# A helical minibinder against a VapC family toxin

The surface this binder covers is formed mainly by two helices and a neighbouring strand, with hydrophobic side chains lying among lysines and glutamates. It belongs to a type II toxin-antitoxin system VapC family toxin from the DPANN group, and the sequence used may be a single domain of that protein. All structures and binding effects described here come from computation, and none has been measured.

Target sequence: MKQKYYLDTCIWRDYYENRSDKFRPLGEWALELLNLIIKNKDEILVSELVIKELGTEYSKGRIKDLFEINGVTILFIPTLQQQRFEAIKLSQKRKVHASDALHAVLARDNKAILVSRDNHFLELLDIVDVKKPEDLI

Starting binder, 82 residues: DELQEMVIDILKSIIRHSEKQLENYKEQLKKMPSDSEEARETREEIERLERDIRRRKRQLAELERRYEENRRRRRSGGGRRQ

The two are predicted to dock like this:
């Protein structure tokens, strides 16, 4: 059974820019996760929301390059109006951004692990399985 | 609107990448003994990928249709384009 991963926009950024903080090699951990996904022939899910968030920082050409990773299967997933409504309600109830709620709803409904470092997802752990890259490698 | 056009273009790129993967699997299959376990597994992957590509192309067509409808409404209401 293939595992599905839904990468938060910041994980894509960490990978592309090979980022690090003071003591953590964030980009290298993201790369190691991608290599594990390739090895296991697992799948990465990409939503309209992820593309739009990347589009606020990166050109279309850079996003295309980012998604042309040899050996990785990238699947586009649609966003349903019911999911948008649920995300809005969840955002209001849990006091999180609607975008974070939508990421969680999309990952849940596609049975994917949401890969993120954002602590806002701690409010959503009953909904979706959230892991950091280093916790999966 | 600019972001929606980007989503369409990125989806086209995702499909193109999947088609390259499909071509690669088909090339690998030609080099395998036809009755081997590896050939059987590769044919299964080809069939799955073909289904996924068809699904993504339908998604693309739907997004393109909605984008063009929105452009038509703006053109009719605003009348900026020649």
């Amino acid at each position: 059974m293939k595992q599905k991963y839904y990468l938060d926009t910041c994980i894509w950024r960490d990978y592309y820019e090979n980022r690090s903080d003071k003591f953590r090699p964030l980009g290298e951990w993201a790369l190691e996760l991608l290599n594990l996904i390739i090895k296991n022939k697992d799948e990465i899910l990409v939503s309209e929301l992820v593309i739009k968030e990347l589009g606020t920082e990166y050109s279309k050409g850079r996003i295309k390059d980012l998604f042309e990773i040899n050996g990785v299967t990238i699947l586009f997933i649609p966003t349903l109006q019911q999911q948008r409504f649920e995300a809005i309600k969840l955002s209001q109830k849990r006091k999180v951004h609607a975008s974070d709620a939508l990421h969680a709803v999309l990952a849940r409904d596609n049975k994917a692990i949401l890969v993120s470092r954002d602590n806002h997802f701690l409010e959503l752990l009953d909904i979706v399985d959230v892991k950091k890259p280093e916790d999966l490698i | 609107d600019e972001l929606q056009e980007m989503v369409i273009d990125i989806l086209k790129s995702i499909i193109r990448h999947s088609e390259k993967q499909l071509e690669n699997y088909k090339e690998q299959l030609k080099k395998m003994p036809s009755d081997s376990e590896e050939a059987r597994e590769t044919r299964e992957e080809i069939e799955r990928l073909e289904r996924d590509i068809r699904r993504r192309k339908r998604q693309l067509a739907e997004l393109e249709r909605r984008y063009e409808e929105n452009r038509r409404r703006r053109r009719s209401g605003g009348g900026r384009r020649q």

The binder's first helix runs across the target's I51, K60, K64 and F67, while its second helix approaches from the side and shares the target's F76 with it. Each design is built from, and compared with, the best one so far, called the template.

## Around the target's I51 and F76

With V7→Y in the binder's first helix, predicted binding goes down sharply. V7 nestles among the target's E48, I51, K52 and F76, whereas the tyrosine variant cannot be placed on the target with confidence. A site that fits a small branched side chain probably lacks room for a phenolic ring.

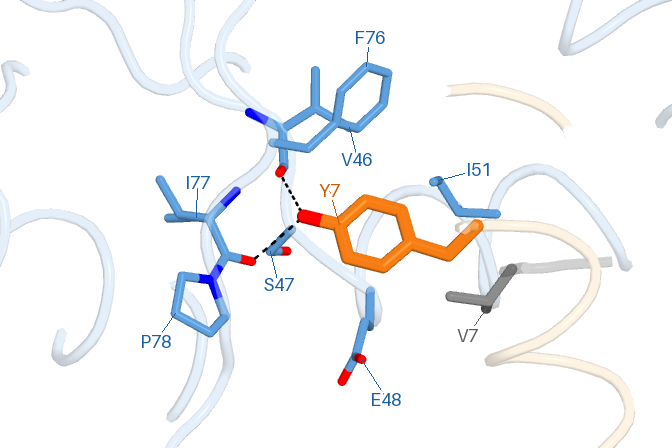
V7→Y beside the target's E48, I51 and F76, with the old side chain in gray, the new one in orange and target residues in blue. These views use one predicted model apiece and draw its polar contacts as dashes; the text follows the consensus of the predictions, so the two can differ.

Taken on its own, V7→Q appears to disfavor binding strongly in the prediction. Again no reliable complex emerges. Glutamine is slimmer than tyrosine, but it would bring a polar amide up against the target's I51 and F76. Together, the two changes suggest a site that prefers something both compact and nonpolar.

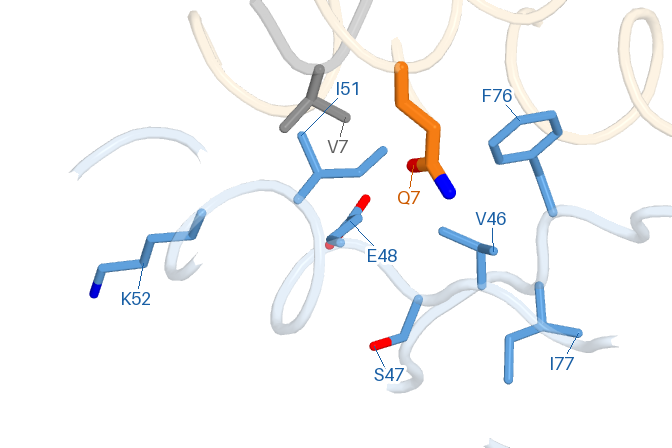
V7→Q among the target's E48, I51, K52 and F76.

For Q59→K, in the binder's second helix, the takeaway is that modelled binding deteriorates greatly. Q59 rests against the target's F76, and with lysine the binder's position becomes uncertain. A longer, positively charged side chain may be hard to accommodate at the edge of this hydrophobic patch.

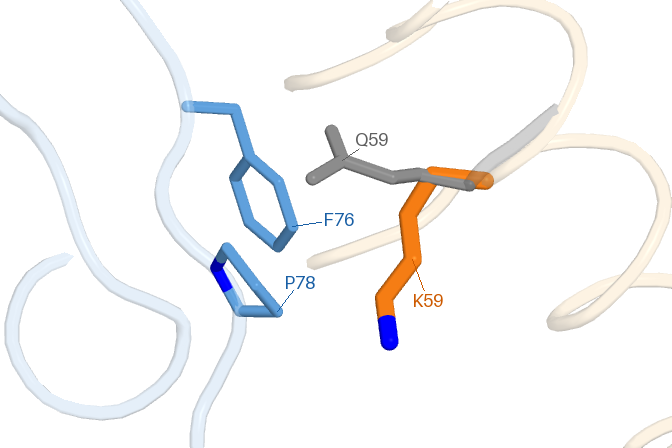
Q59→K near the target's F76 and P78, with the variant laid onto the earlier design's pose.

The expectation for V7→S together with I10→V is that binding weakens severely. Besides the contacts of V7, the pair puts at risk those of the binder's I10, which reaches the target's I51, K60, I63, K64 and F67. No dependable binding arrangement is found. Both changes remove hydrophobic bulk and could leave the interface underfilled, though their shares cannot be separated.

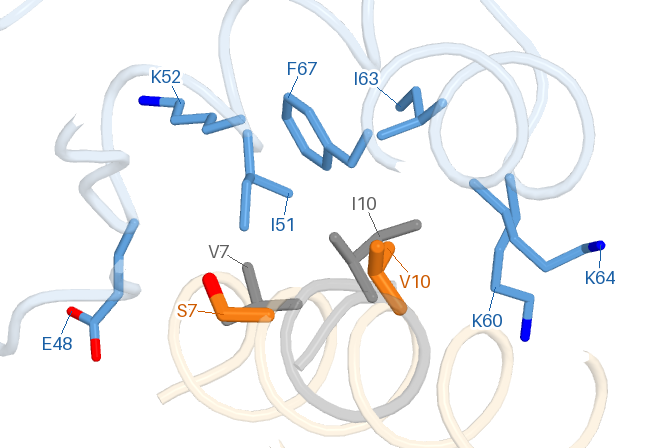
V7→S and I10→V facing the target's I51, K52, K60, I63 and F67.

## Beside the target's F67

The binder carrying I14→R is predicted to bind far less well than the template. I14, in the first helix, leans on the target's F67; the arginine variant yields no trustworthy complex. Fitting a long, charged side chain against this aromatic surface is probably costly.

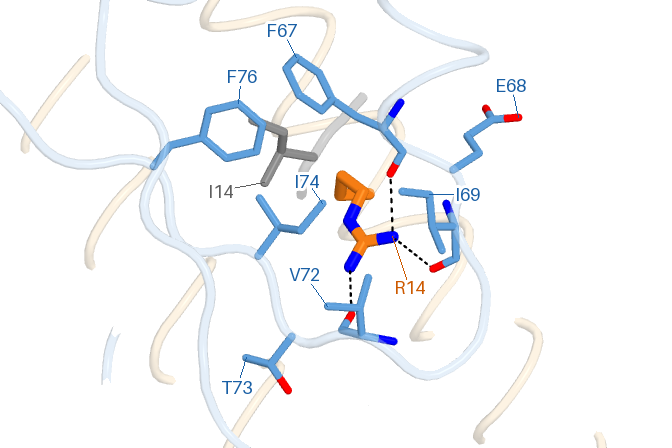
I14→R near the target's F67, E68, I74 and F76.

Following I14→V, computed affinity increases relative to the template. Valine keeps the contact with the target's F67 and adds F76 as the binder shifts. The binder's M6 now reaches the target's I51, its I10 reaches F76, and its H17 hydrogen-bonds to N70. In exchange, the binder's Q4 loses its hydrogen bond to the target's K52, M6 leaves G55, and V7 leaves E48. Trimming a methyl group while staying nonpolar may let the helix settle more comfortably. This design becomes the template.

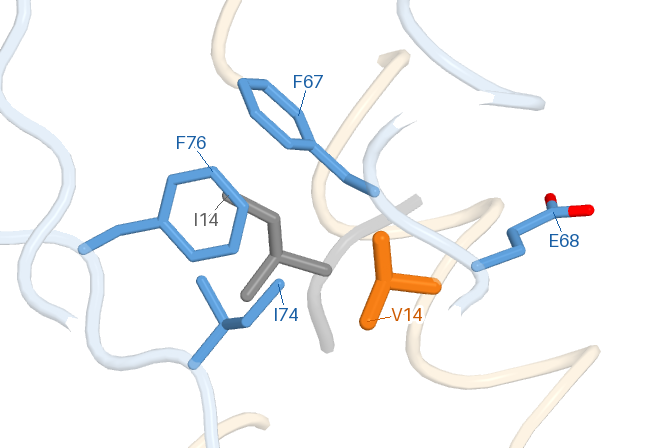
I14→V with the target's F67, I74 and F76.

## The polar rim and the aromatic patch it borders

With E45→D in the second helix, predicted binding stays about where it is. Either acid only grazes the target's K41, although in the variant the binder's R48 comes to lie against that lysine. Keeping the charge while shortening so peripheral a side chain seems to matter little, and the template retains E45.

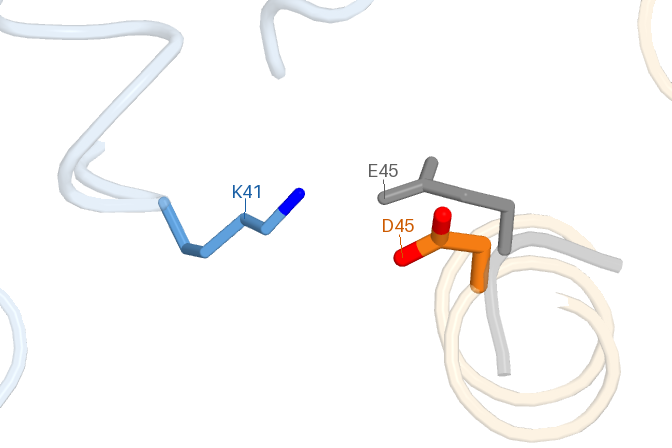
E45→D near the target's K41.

Taken together, S13→E and Q21→F appear to disfavor modelled binding heavily. In the template's first helix, S13 touches the target's K64 and hydrogen-bonds to E68, while Q21 lies against N70. The double variant has no well-defined position on the target. Glutamate at 13 would put like charge beside the target's E68, a plausible liability, but this design cannot tell that effect from the phenylalanine's.

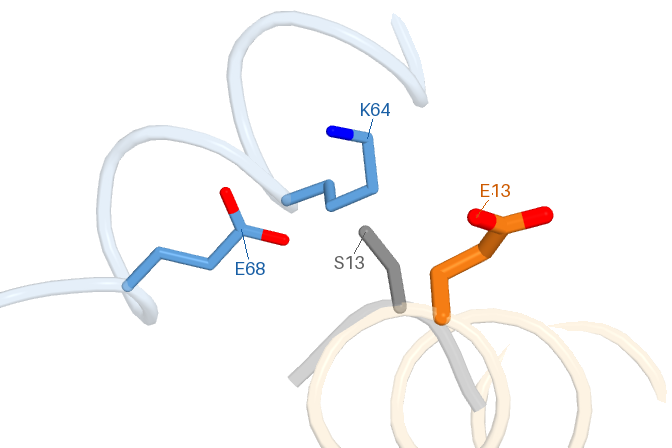
S13→E beside the target's K64 and E68.

The takeaway for D52→Q, in the second helix, is that predicted binding deteriorates. Like aspartate, glutamine touches the target's T73 and hydrogen-bonds to it, so the local contacts do not explain the decline. Farther off, the binder's Q21 parts from the target's N70, its R66 loses a salt bridge to E48, and its R48 ends up near the like-charged K41. Removing the acid may disturb how this positively charged stretch of helix sits.

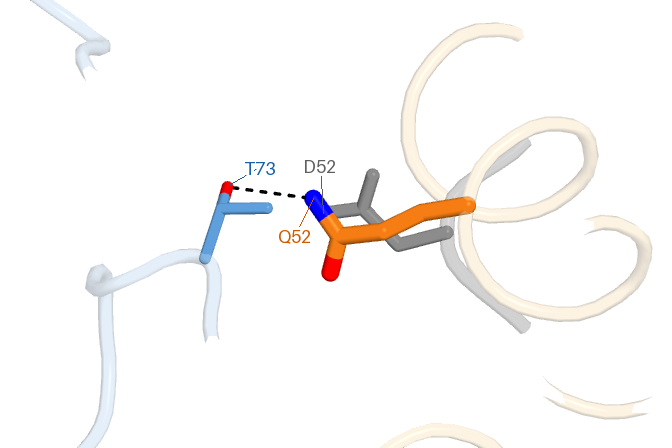
D52→Q next to the target's T73.

L11→H combined with R48→L is expected to weaken binding. In the first helix, histidine still meets the target's F76, but offers it a more polar partner than leucine. In the second, R48 hydrogen-bonds to the target's T73, whereas leucine finds no lasting contact. The binder's Q21 and D52 also lose their snug fit against the target's N70 and T73, respectively. Either change could be responsible.

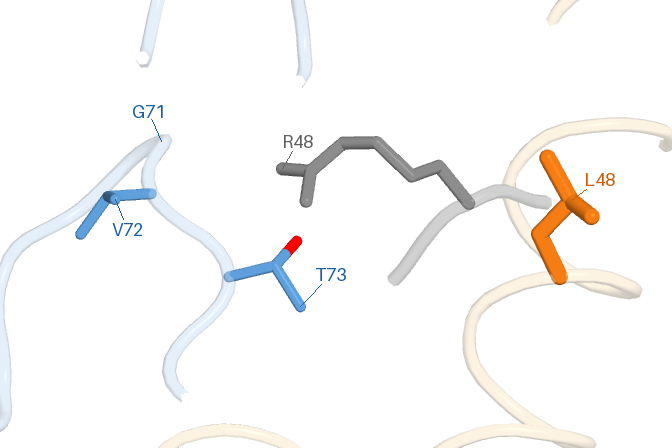
R48→L near the target's G71, V72 and T73.

## Along the target's K60 to E68

The binder carrying S13→T falls far short of the template in predicted binding. Threonine retains the hydroxyl that serine offers to the target's E68, yet no convincing complex forms in the model. Its extra methyl may crowd the target's K64, and its branching is less favorable in a helix. This position seems to have little room, which would also fit the result with glutamate.

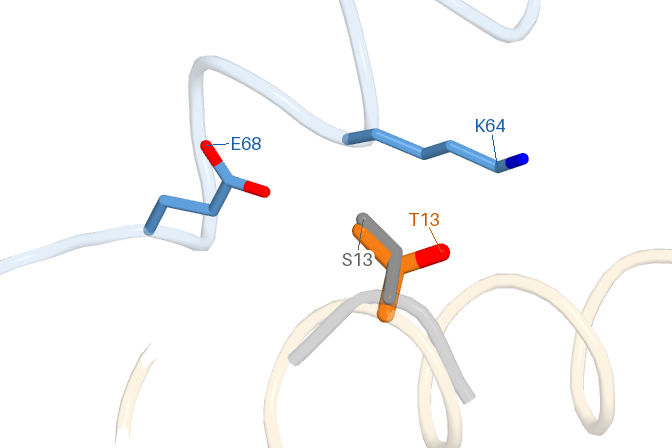
S13→T beside the target's K64 and E68.

After D9→H, computed affinity decreases steeply against the template. The binder's D9 lies along the target's K60 and forms a salt bridge with it; the histidine variant cannot be reliably positioned. A mostly neutral ring cannot replace that charge pair, which probably helps hold the first helix in register.

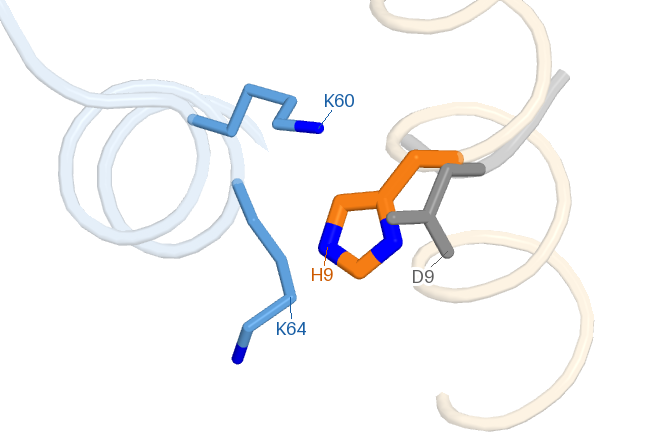
D9→H near the target's K60 and K64.

With V14→H, predicted binding goes down. Valine touches the target's F67 and F76, while histidine hydrogen-bonds to the backbone of F67 and lies against I74 and F76. Elsewhere the binder loses the packing of its Q21 on the target's N70 and of its D52 on T73, along with the salt bridge from its R66 to E48. The new hydrogen bond apparently does not pay for a larger, more polar group, and the template keeps valine.

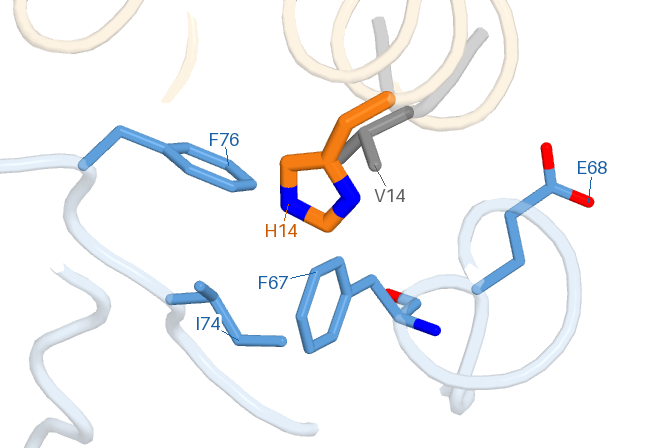
V14→H among the target's F67, I74 and F76.

## The target's strand and flanking loops

Taken as a pair, H17→Y and R56→M appear to favor binding in the prediction. In the first helix, tyrosine keeps histidine's contact with the target's E68 but not its hydrogen bond to N70. In the second, methionine trades arginine's hydrogen bond to the backbone of the target's I74 for nonpolar contact with L75 and F76.

The binder shifts again, restoring the hydrogen bond from its Q4 to the target's K52 and the contacts of M6 with G55 and V7 with E48. Its I10 leaves the target's F76, and V14 leaves both F67 and F76. A flexible hydrophobic side chain plausibly suits the exposed face of the strand, although neither change is tested alone. Both pass into the new template.

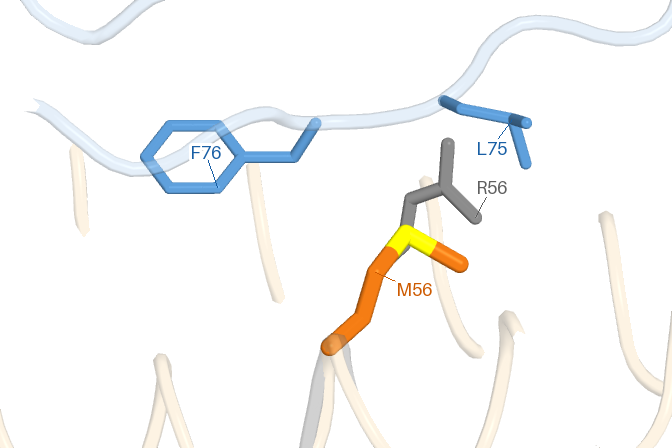
R56→M against the target's L75 and F76, with the old binder laid onto the new pose.

For Q21→Y, the takeaway is that modelled binding holds roughly steady. The binder's Q21 only skims the target's V72 and T73, whereas tyrosine rests on G71 and hydrogen-bonds to its backbone. Added contact at an exposed edge may merely replace interactions with water. The template keeps Q21.

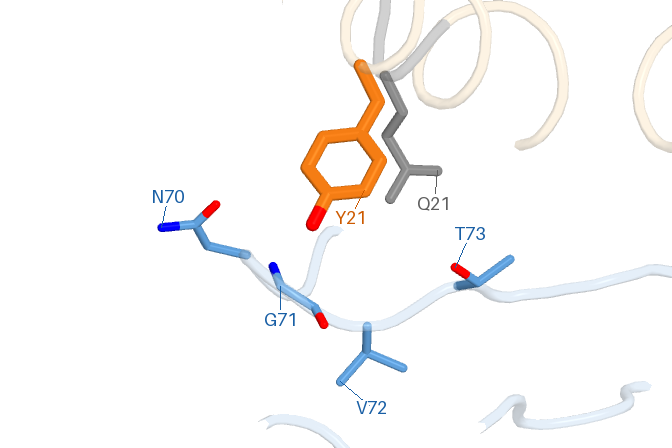
Q21→Y near the target's N70, G71, V72 and T73.

The expectation for Q59→N is that it strengthens binding. Both amides lie against the target's F76 and P78, so the residue's own partners do not account for the gain. Farther along the helix, the binder's R66 regains its salt bridge to the target's E48, while also approaching the like-charged R84. A shorter neutral side chain may let the helix seat better, consistent with the poor showing of the longer, charged lysine. This change is carried forward.

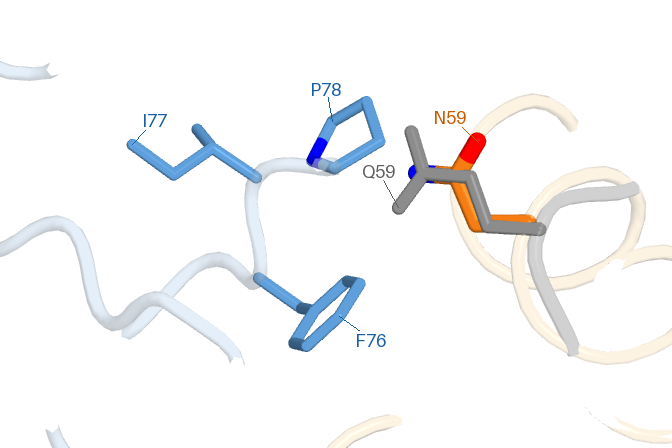
Q59→N beside the target's F76 and P78.

## The assembled interface

The best design overall combines I14→V, H17→Y, R56→M and Q59→N. It is predicted to bind far better than the starting binder, and its interface is modelled with confidence.

Final binder: DELQEMVIDILKSVIRYSEKQLENYKEQLKKMPSDSEEARETREEIERLERDIRRMKRNLAELERRYEENRRRRRSGGGRRQ

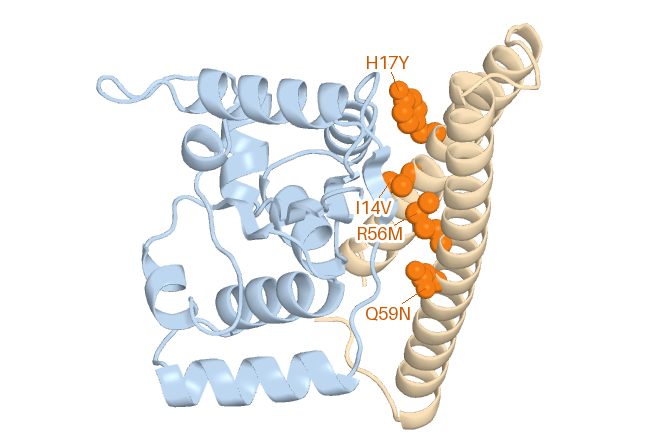
The whole final complex, with the target in pale blue, the binder in pale orange and the side chains that differ from the start as orange spheres.

## What this target wants from a binder

The predictions favor a first helix with closely fitted hydrophobic side chains: V7 against the target's I51, I10 between I51, I63 and F67, and L11 on F76. Binder position 14 does best with a small nonpolar valine, even though its direct contacts fade in the final model. Alongside these, the predictions favor an acid at binder position 9 to pair with the target's K60, and a small serine at 13 beside K64.

On the second helix, they favor a short neutral amide at 59 against the target's F76 and P78, and aspartate over glutamine at 52. Methionine at 56, covering the target's L75 and F76, is favored in combination with tyrosine at 17, which lies on E68. The binder's L63 also covers F76 and its R66 pairs with E48, though neither is varied here. Binder positions 21 and 45 tolerate tyrosine and aspartate, respectively.

The predictions argue against bulky or polar side chains at binder positions 7 and 14, shrinking 7 and 10 together, losing the acid at 9, enlarging 13, and placing lysine at 59. On this surface, fit appears to count for more than an extra hydrogen bond.